The target, a 3-hydroxyacyl-CoA dehydrogenase family protein from Alphaproteobacteria: MATAPEIDAAIIHGLALRLPILGVFAKADFTGLALSQAILSNKSYAPPPVRGRSDVLDKLVADGRTGVLAGAGYYDWPQEPAALFEARDRRLIALKQAMREIGTMAGLERDA

The starting design, a 72-residue minibinder: PSEARRVALGYIALVAAAPDRTEGQRSARLNALGFLRDLLYKIEHGLIDDDERAIDKADQILLVYLFMKANN

Predicted structure:
């Protein structure tokens, strides 16, 4: 089982880093809404399922609004997808550099 | 080990340890573990384009699990 520092490191380097830049819904658009829908439908890996649905998400996918690569999801994304991913990555790099300079009080790289 | 691998392993551990208060929560947890373990396999075998793509997917699995847990 992973230790508490290992779990904190995963959160720090994964979701927590992205939330200040994207929030929840823009983040979903960068990932792709087909995955979100698949996970919610509980299709693949469970014993007898309890299925989740989101009418909003289902309508977005049905309308072809599947995220950044489609030019629209929860948000409109009129820019070229490559430019959007590059702009996100620039912000992630800046945050990663700031995190190295500030340090962390948790996770595998903690210094306090 | 890649950053994506560490993120996926940490999320697997977090979700595996989470309590189930309802059958809906248990189903959601097992489903999220399935998606995360499949993602980990792909990371370890070089089947994902880059670490950022893999982390995006891992994050989405975790977010959807938290949503399902809160609503079940």

The site is largely helical. The binder's first helix lies against target I7 through L15, its second against target L35 through N42, and its third runs from target R18 and R88 past K27 to L40. Substitutions always refer to the binder, and each variant is built on the running best and compared with it. All structures and changes in binding described here are computed, not measured.

R6M with L14V is disfavored by the calculation. In the first helix, R6 only grazes target A10, while L14 rests on target I7. The shorter valine may reach I7 less well, but the variant has no reliable pose to confirm this.

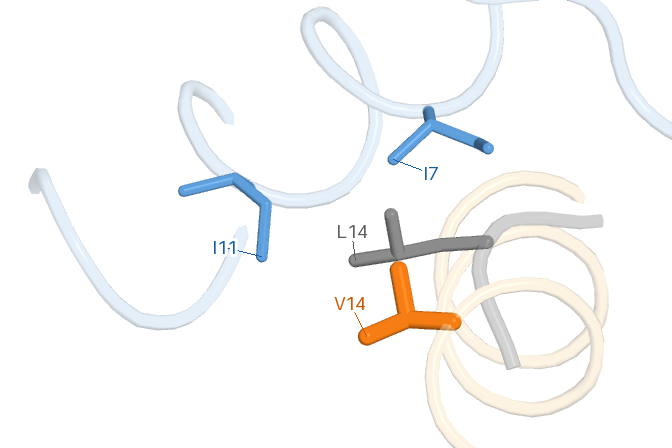
L14V near target I7 and I11, with the old side chain gray, the new one orange and target residues blue. The close-ups each come from a single predicted structure, whose polar contacts are dashed; the discussion ignores those that don't recur across predictions.

The combination S27E, E52D and D59E ranks lower, and its placement is uncertain. S27 has little contact, but E52 forms salt bridges with target R18 and K96, and D59 pairs with R18 and hydrogen-bonds to the target's L15 backbone. Both acids keep their charge, so altered reach is one possible cause.

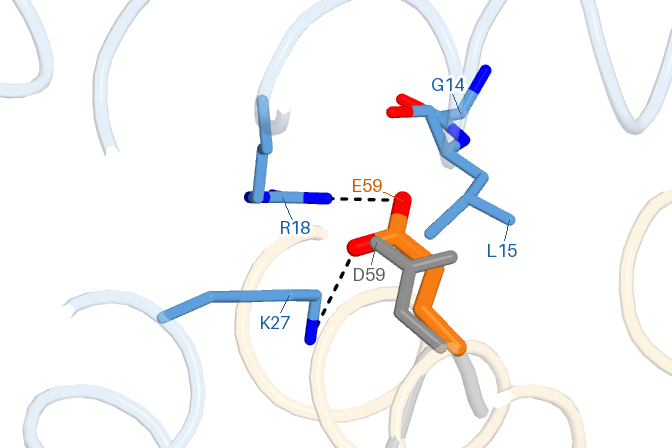
D59E with target G14, L15, R18 and K27.

L14M plus M68K leaves the ranking about level. M14 adds target I11 to its contact with I7. K68, in the third helix, still touches target L40 and adds hydrogen bonds to target N42 and the I39 and L40 backbone. Elsewhere, binder R53 loses its bond to target T31. The extra contacts bring no net predicted gain, and the starting design stays.

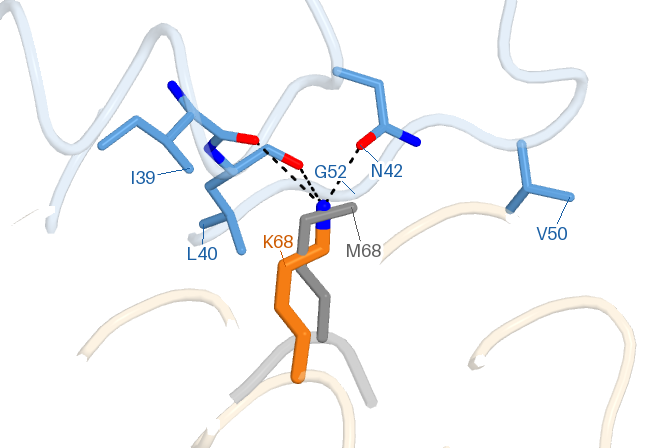
M68K with target I39, L40, N42, V50 and G52.

Pairing S27A with I61E gives a poorer predicted binder that cannot be confidently placed. S27 merely brushes target A46 and P48, whereas I61 lies against target I39. Putting a charge on that hydrophobic contact is the likelier cost.

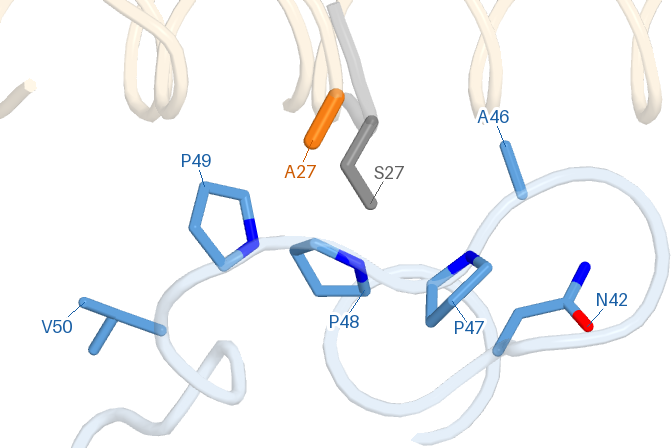
S27A beside target N42 and the loop from A46 to V50.

G34T with M68F is favored and becomes the running best. In the second helix, threonine reaches target S44, where glycine had no steady contact. F68 moves from methionine's partner, target L40, to V50 and G52. Binder L30 also meets target Y45, and binder N31 trades its hydrogen bond with target N42 for bonds to S44. A fuller grip on this loop plausibly explains the gain, though neither substitution can be credited alone.

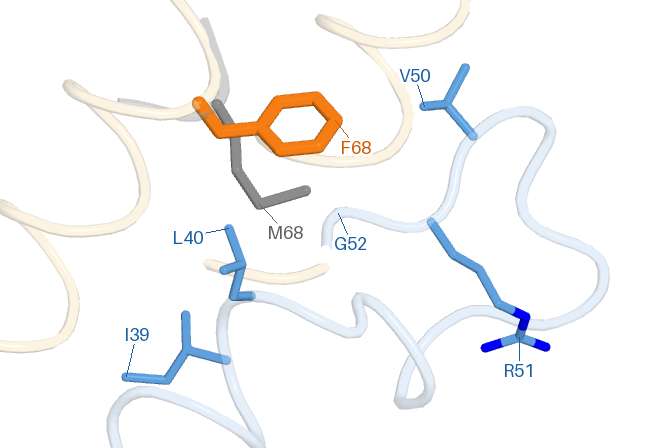
M68F with target I39, L40, V50, R51 and G52.

D59L and Q60I together rank far lower, with no dependable pose. Besides the polar contacts of D59, the pair removes the Q60 side chain that hydrogen-bonds to target K27 and S36. Hydrocarbon side chains cannot replace these bonds, which probably leaves the target's polar groups unsatisfied.

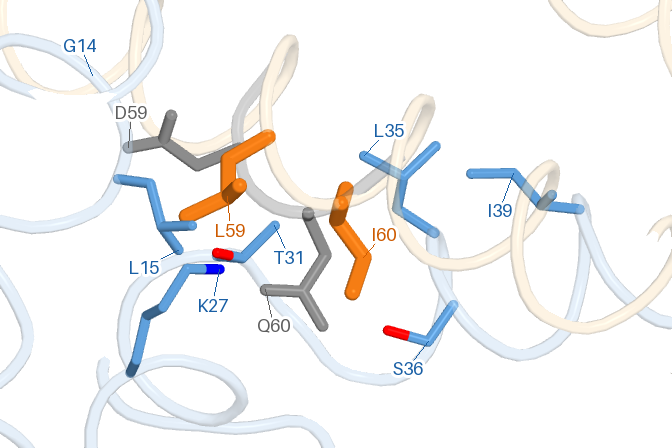
Q60I and D59L amid target G14, L15, K27, T31 and S36.

R6M, F35Y and K57I yield a better predicted binder, and all three are carried forward. M6 lies across target A9, A10 and H13, where arginine hardly reached A10. Y35 keeps target I39 and exchanges L35 and A38 for S44. I57 touches target L35 as lysine did, but without a charge. Better nonpolar packing may be responsible, and this result casts suspicion on L14V in the earlier R6M variant.

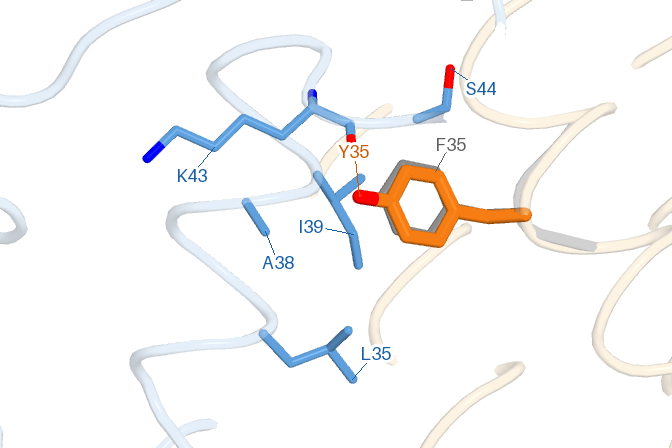
F35Y with target L35, A38, I39, K43 and S44.

The calculation strongly disfavors D56H with L62D and F67L, and leaves the binding mode unresolved. D56 bridges target R18 and R88, a role poorly suited to a mostly neutral histidine. L62D also puts a charge near target I11 and L15, and F67L shrinks a contact with target L40, so any of the three could contribute.

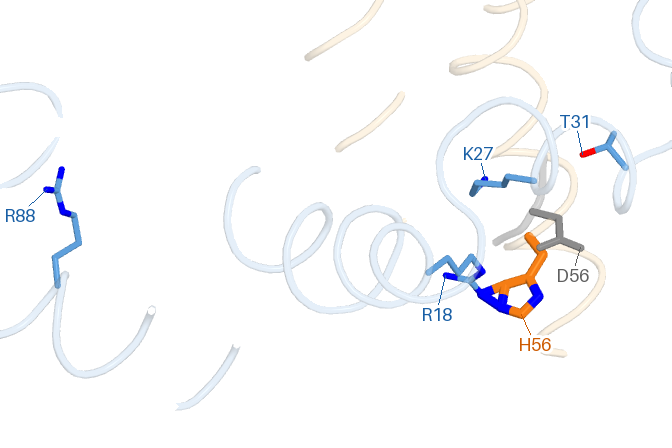
D56H with target R18, K27, T31 and R88.

G10V plus I61F ranks much lower, without a trustworthy pose. G10 sits just off target I7 and A10, and I61 is already against target I39. Both substitutions add bulk, which may keep the helices from seating.

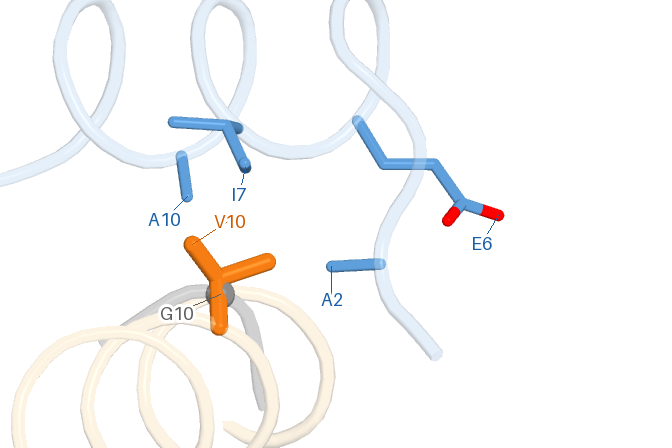
G10V facing target A2, E6, I7 and A10.

N31D with D59E is a far poorer predicted binder, and no convincing complex emerges. N31 hydrogen-bonds to target S44 and the I39 backbone, and aspartate lacks its amide donor. D59E again lengthens an acid fitted closely against target G14 and L15. Either could disturb the interface.

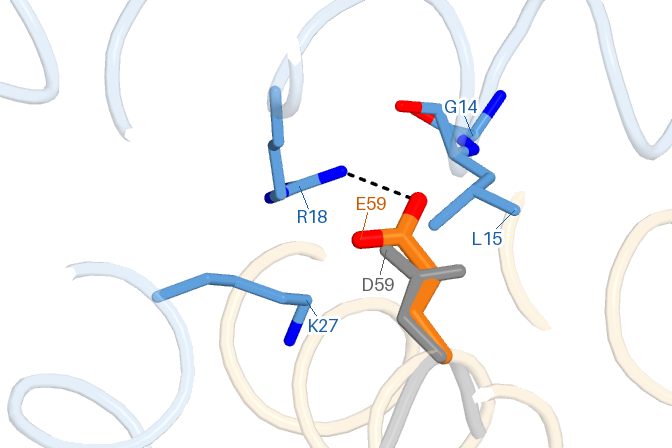
D59E among target G14, L15, R18 and K27.

L30E with D51E ranks higher and becomes the running best. Neither position, in the second and third helices respectively, has a steady target contact just before or after the change, so the contacts do not explain the gain.

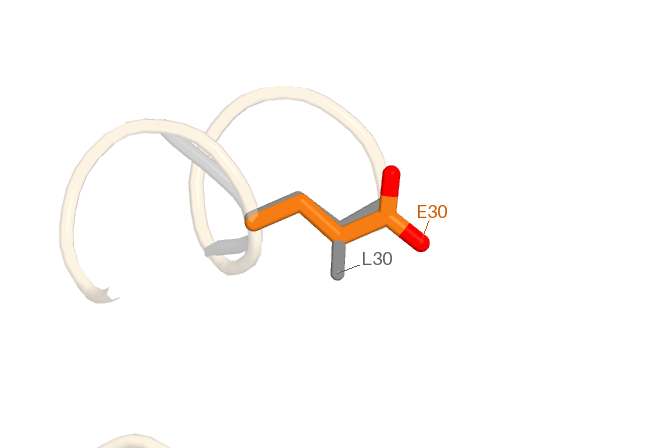
L30E, with no target residue close enough to be drawn.

D59A combined with Q60E is heavily disfavored. A59 retains only a contact with target L15, losing the R18 salt bridge, the backbone hydrogen bond and the packing on G14 and K27. E60 keeps its bond to target S36 and forms a salt bridge with K27, while binder E3 and M6 lose touch with target H13. The new charge pair apparently cannot make up for these losses.

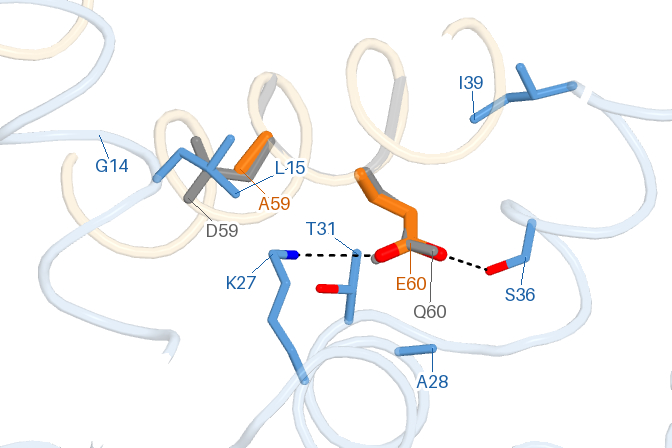
Q60E and D59A with target G14, L15, K27, T31 and S36.

With E3D, R53V and I61M, the design ranks far lower and has no well-defined pose. In the running best, E3 hydrogen-bonds to target H13 and pairs with K96, and aspartate may fall short of them. R53 bonds to the target's T31 backbone, which a valine side chain cannot do, and methionine reshapes the contact with target I39. The effects cannot be separated.

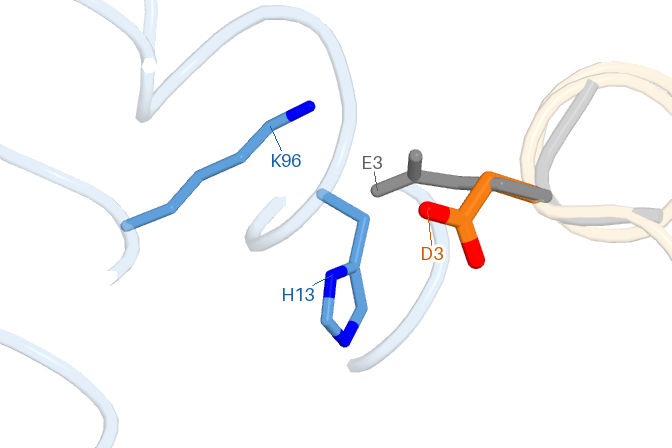
E3D with target H13 and K96.

L9R with E52I is favored, and both are kept. Position 9, in the first helix, stays out of steady contact. E52 had a salt bridge with target R18 but also sat near the like charge of target D89. I52 packs against D89 and hydrogen-bonds to R18 through its backbone. Elsewhere, binder Y11, S27 and I55 gain contacts with target A10, Y45 and G14, respectively. Relief of repulsion may outweigh the lost salt bridge, although L9R could contribute.

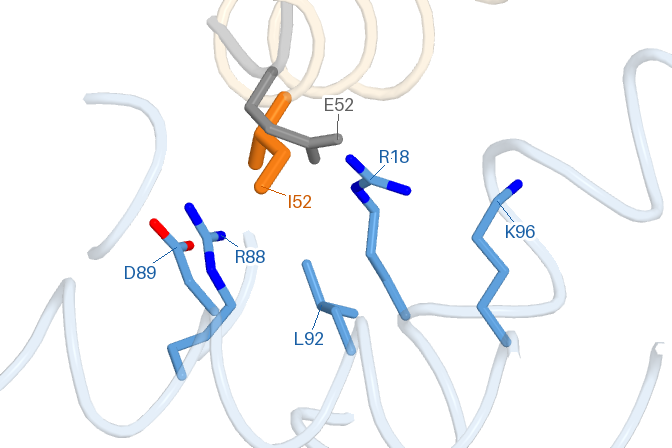
E52I with target R18, R88, D89, L92 and K96.

E3D, S27L and I61F make a much poorer predicted binder whose position on the target is unsettled. By now S27 hydrogen-bonds to target N42 and nestles against Y45 and P49, so leucine removes a hydroxyl and may crowd the loop. The other two substitutions again shorten the acid reaching target H13 and K96 and enlarge the side chain on target I39.

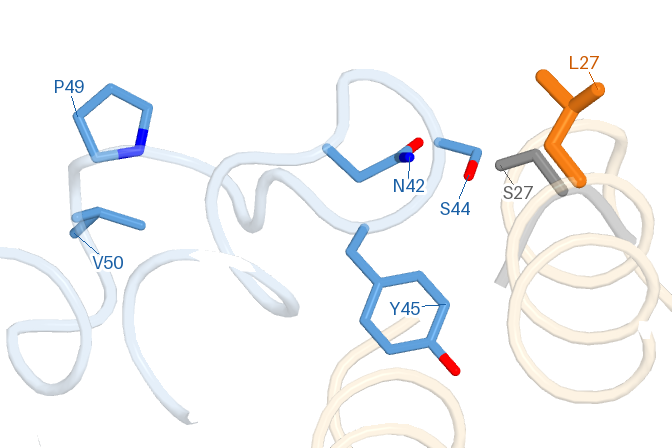
S27L with target N42, S44, Y45, P49 and V50.

E30K with V64I makes little difference to the ranking and is not kept. Position 30, which now leans on target Y45, does so with either charge. I64 touches target S36, I39 and L40 just as valine does, while binder F68 loses a contact it has formed with L40. Both positions seem to allow some latitude.

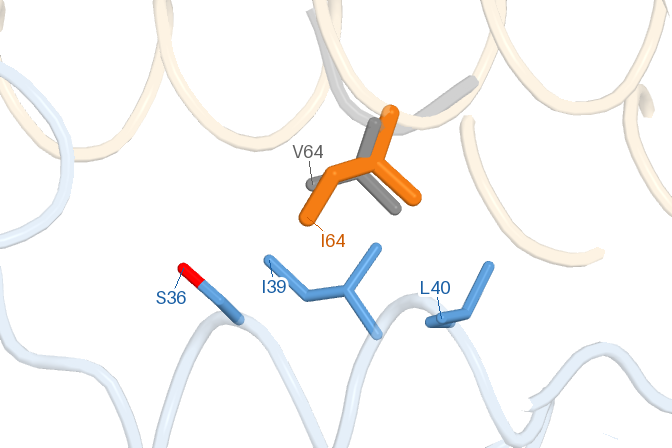
V64I with target S36, I39 and L40.

E3K, A28I and Q60R are strongly disfavored, and the model finds no secure pose. Lysine reverses the charge facing target K96, and arginine puts a long cation where glutamine bonded to target K27. A28I adds bulk near target N42. Repulsion from the two target lysines is a plausible, untested explanation.

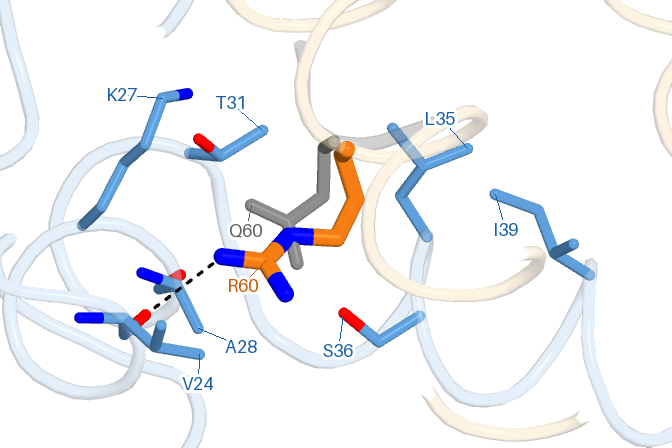
Q60R with target V24, K27, A28, T31, L35, S36 and I39.

The best design overall carries R6M, L9R, L30E, G34T, F35Y, D51E, E52I, K57I and M68F. It is a far better predicted binder than the start, with a confidently modelled interface.

Its sequence: PSEARMVARGYIALVAAAPDRTEGQRSARENALTYLRDLLYKIEHGLIDDEIRAIDIADQILLVYLFFKANN

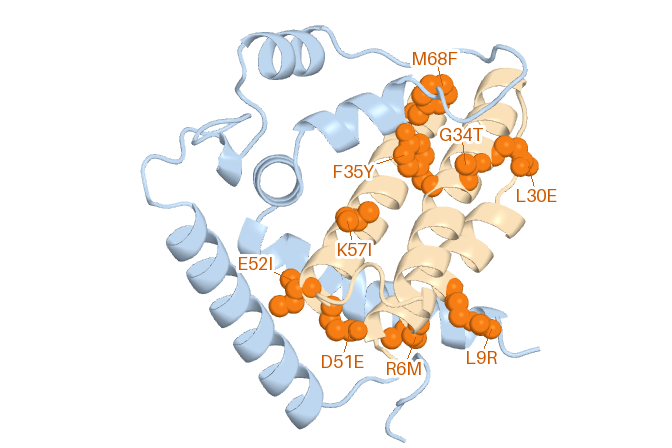
The whole final complex, with the target pale blue, the binder pale orange and side chains that differ from the start as orange spheres.

The predictions favor a polar core on the third helix: short acids at 56 and 59 for target R18, with D56 also reaching R88, and glutamine at 60 for target K27 and S36. Around it they favor nonpolar side chains, with isoleucine at 52 beside target D89, at 57 on L35 and at 61 on I39, valine or isoleucine at 64, and phenylalanine at 68 against L40, V50 and G52. On the first helix, the favored design uses E3 for target H13 and K96, M6 for A9, A10 and H13, and L14 for I7. On the second, small polar S27, N31 and T34 hold the target loop around N42 to Y45, with Y35 on target I39.

The calculations argue against changing the length or charge of the acids at 3, 56 and 59, replacing Q60 or I61, or adding bulk at 10 and 27. Because every variant combines substitutions, these preferences are inferences, best supported at 3, 27, 59, 60 and 61, where changes repeatedly accompany poorer predicted binding.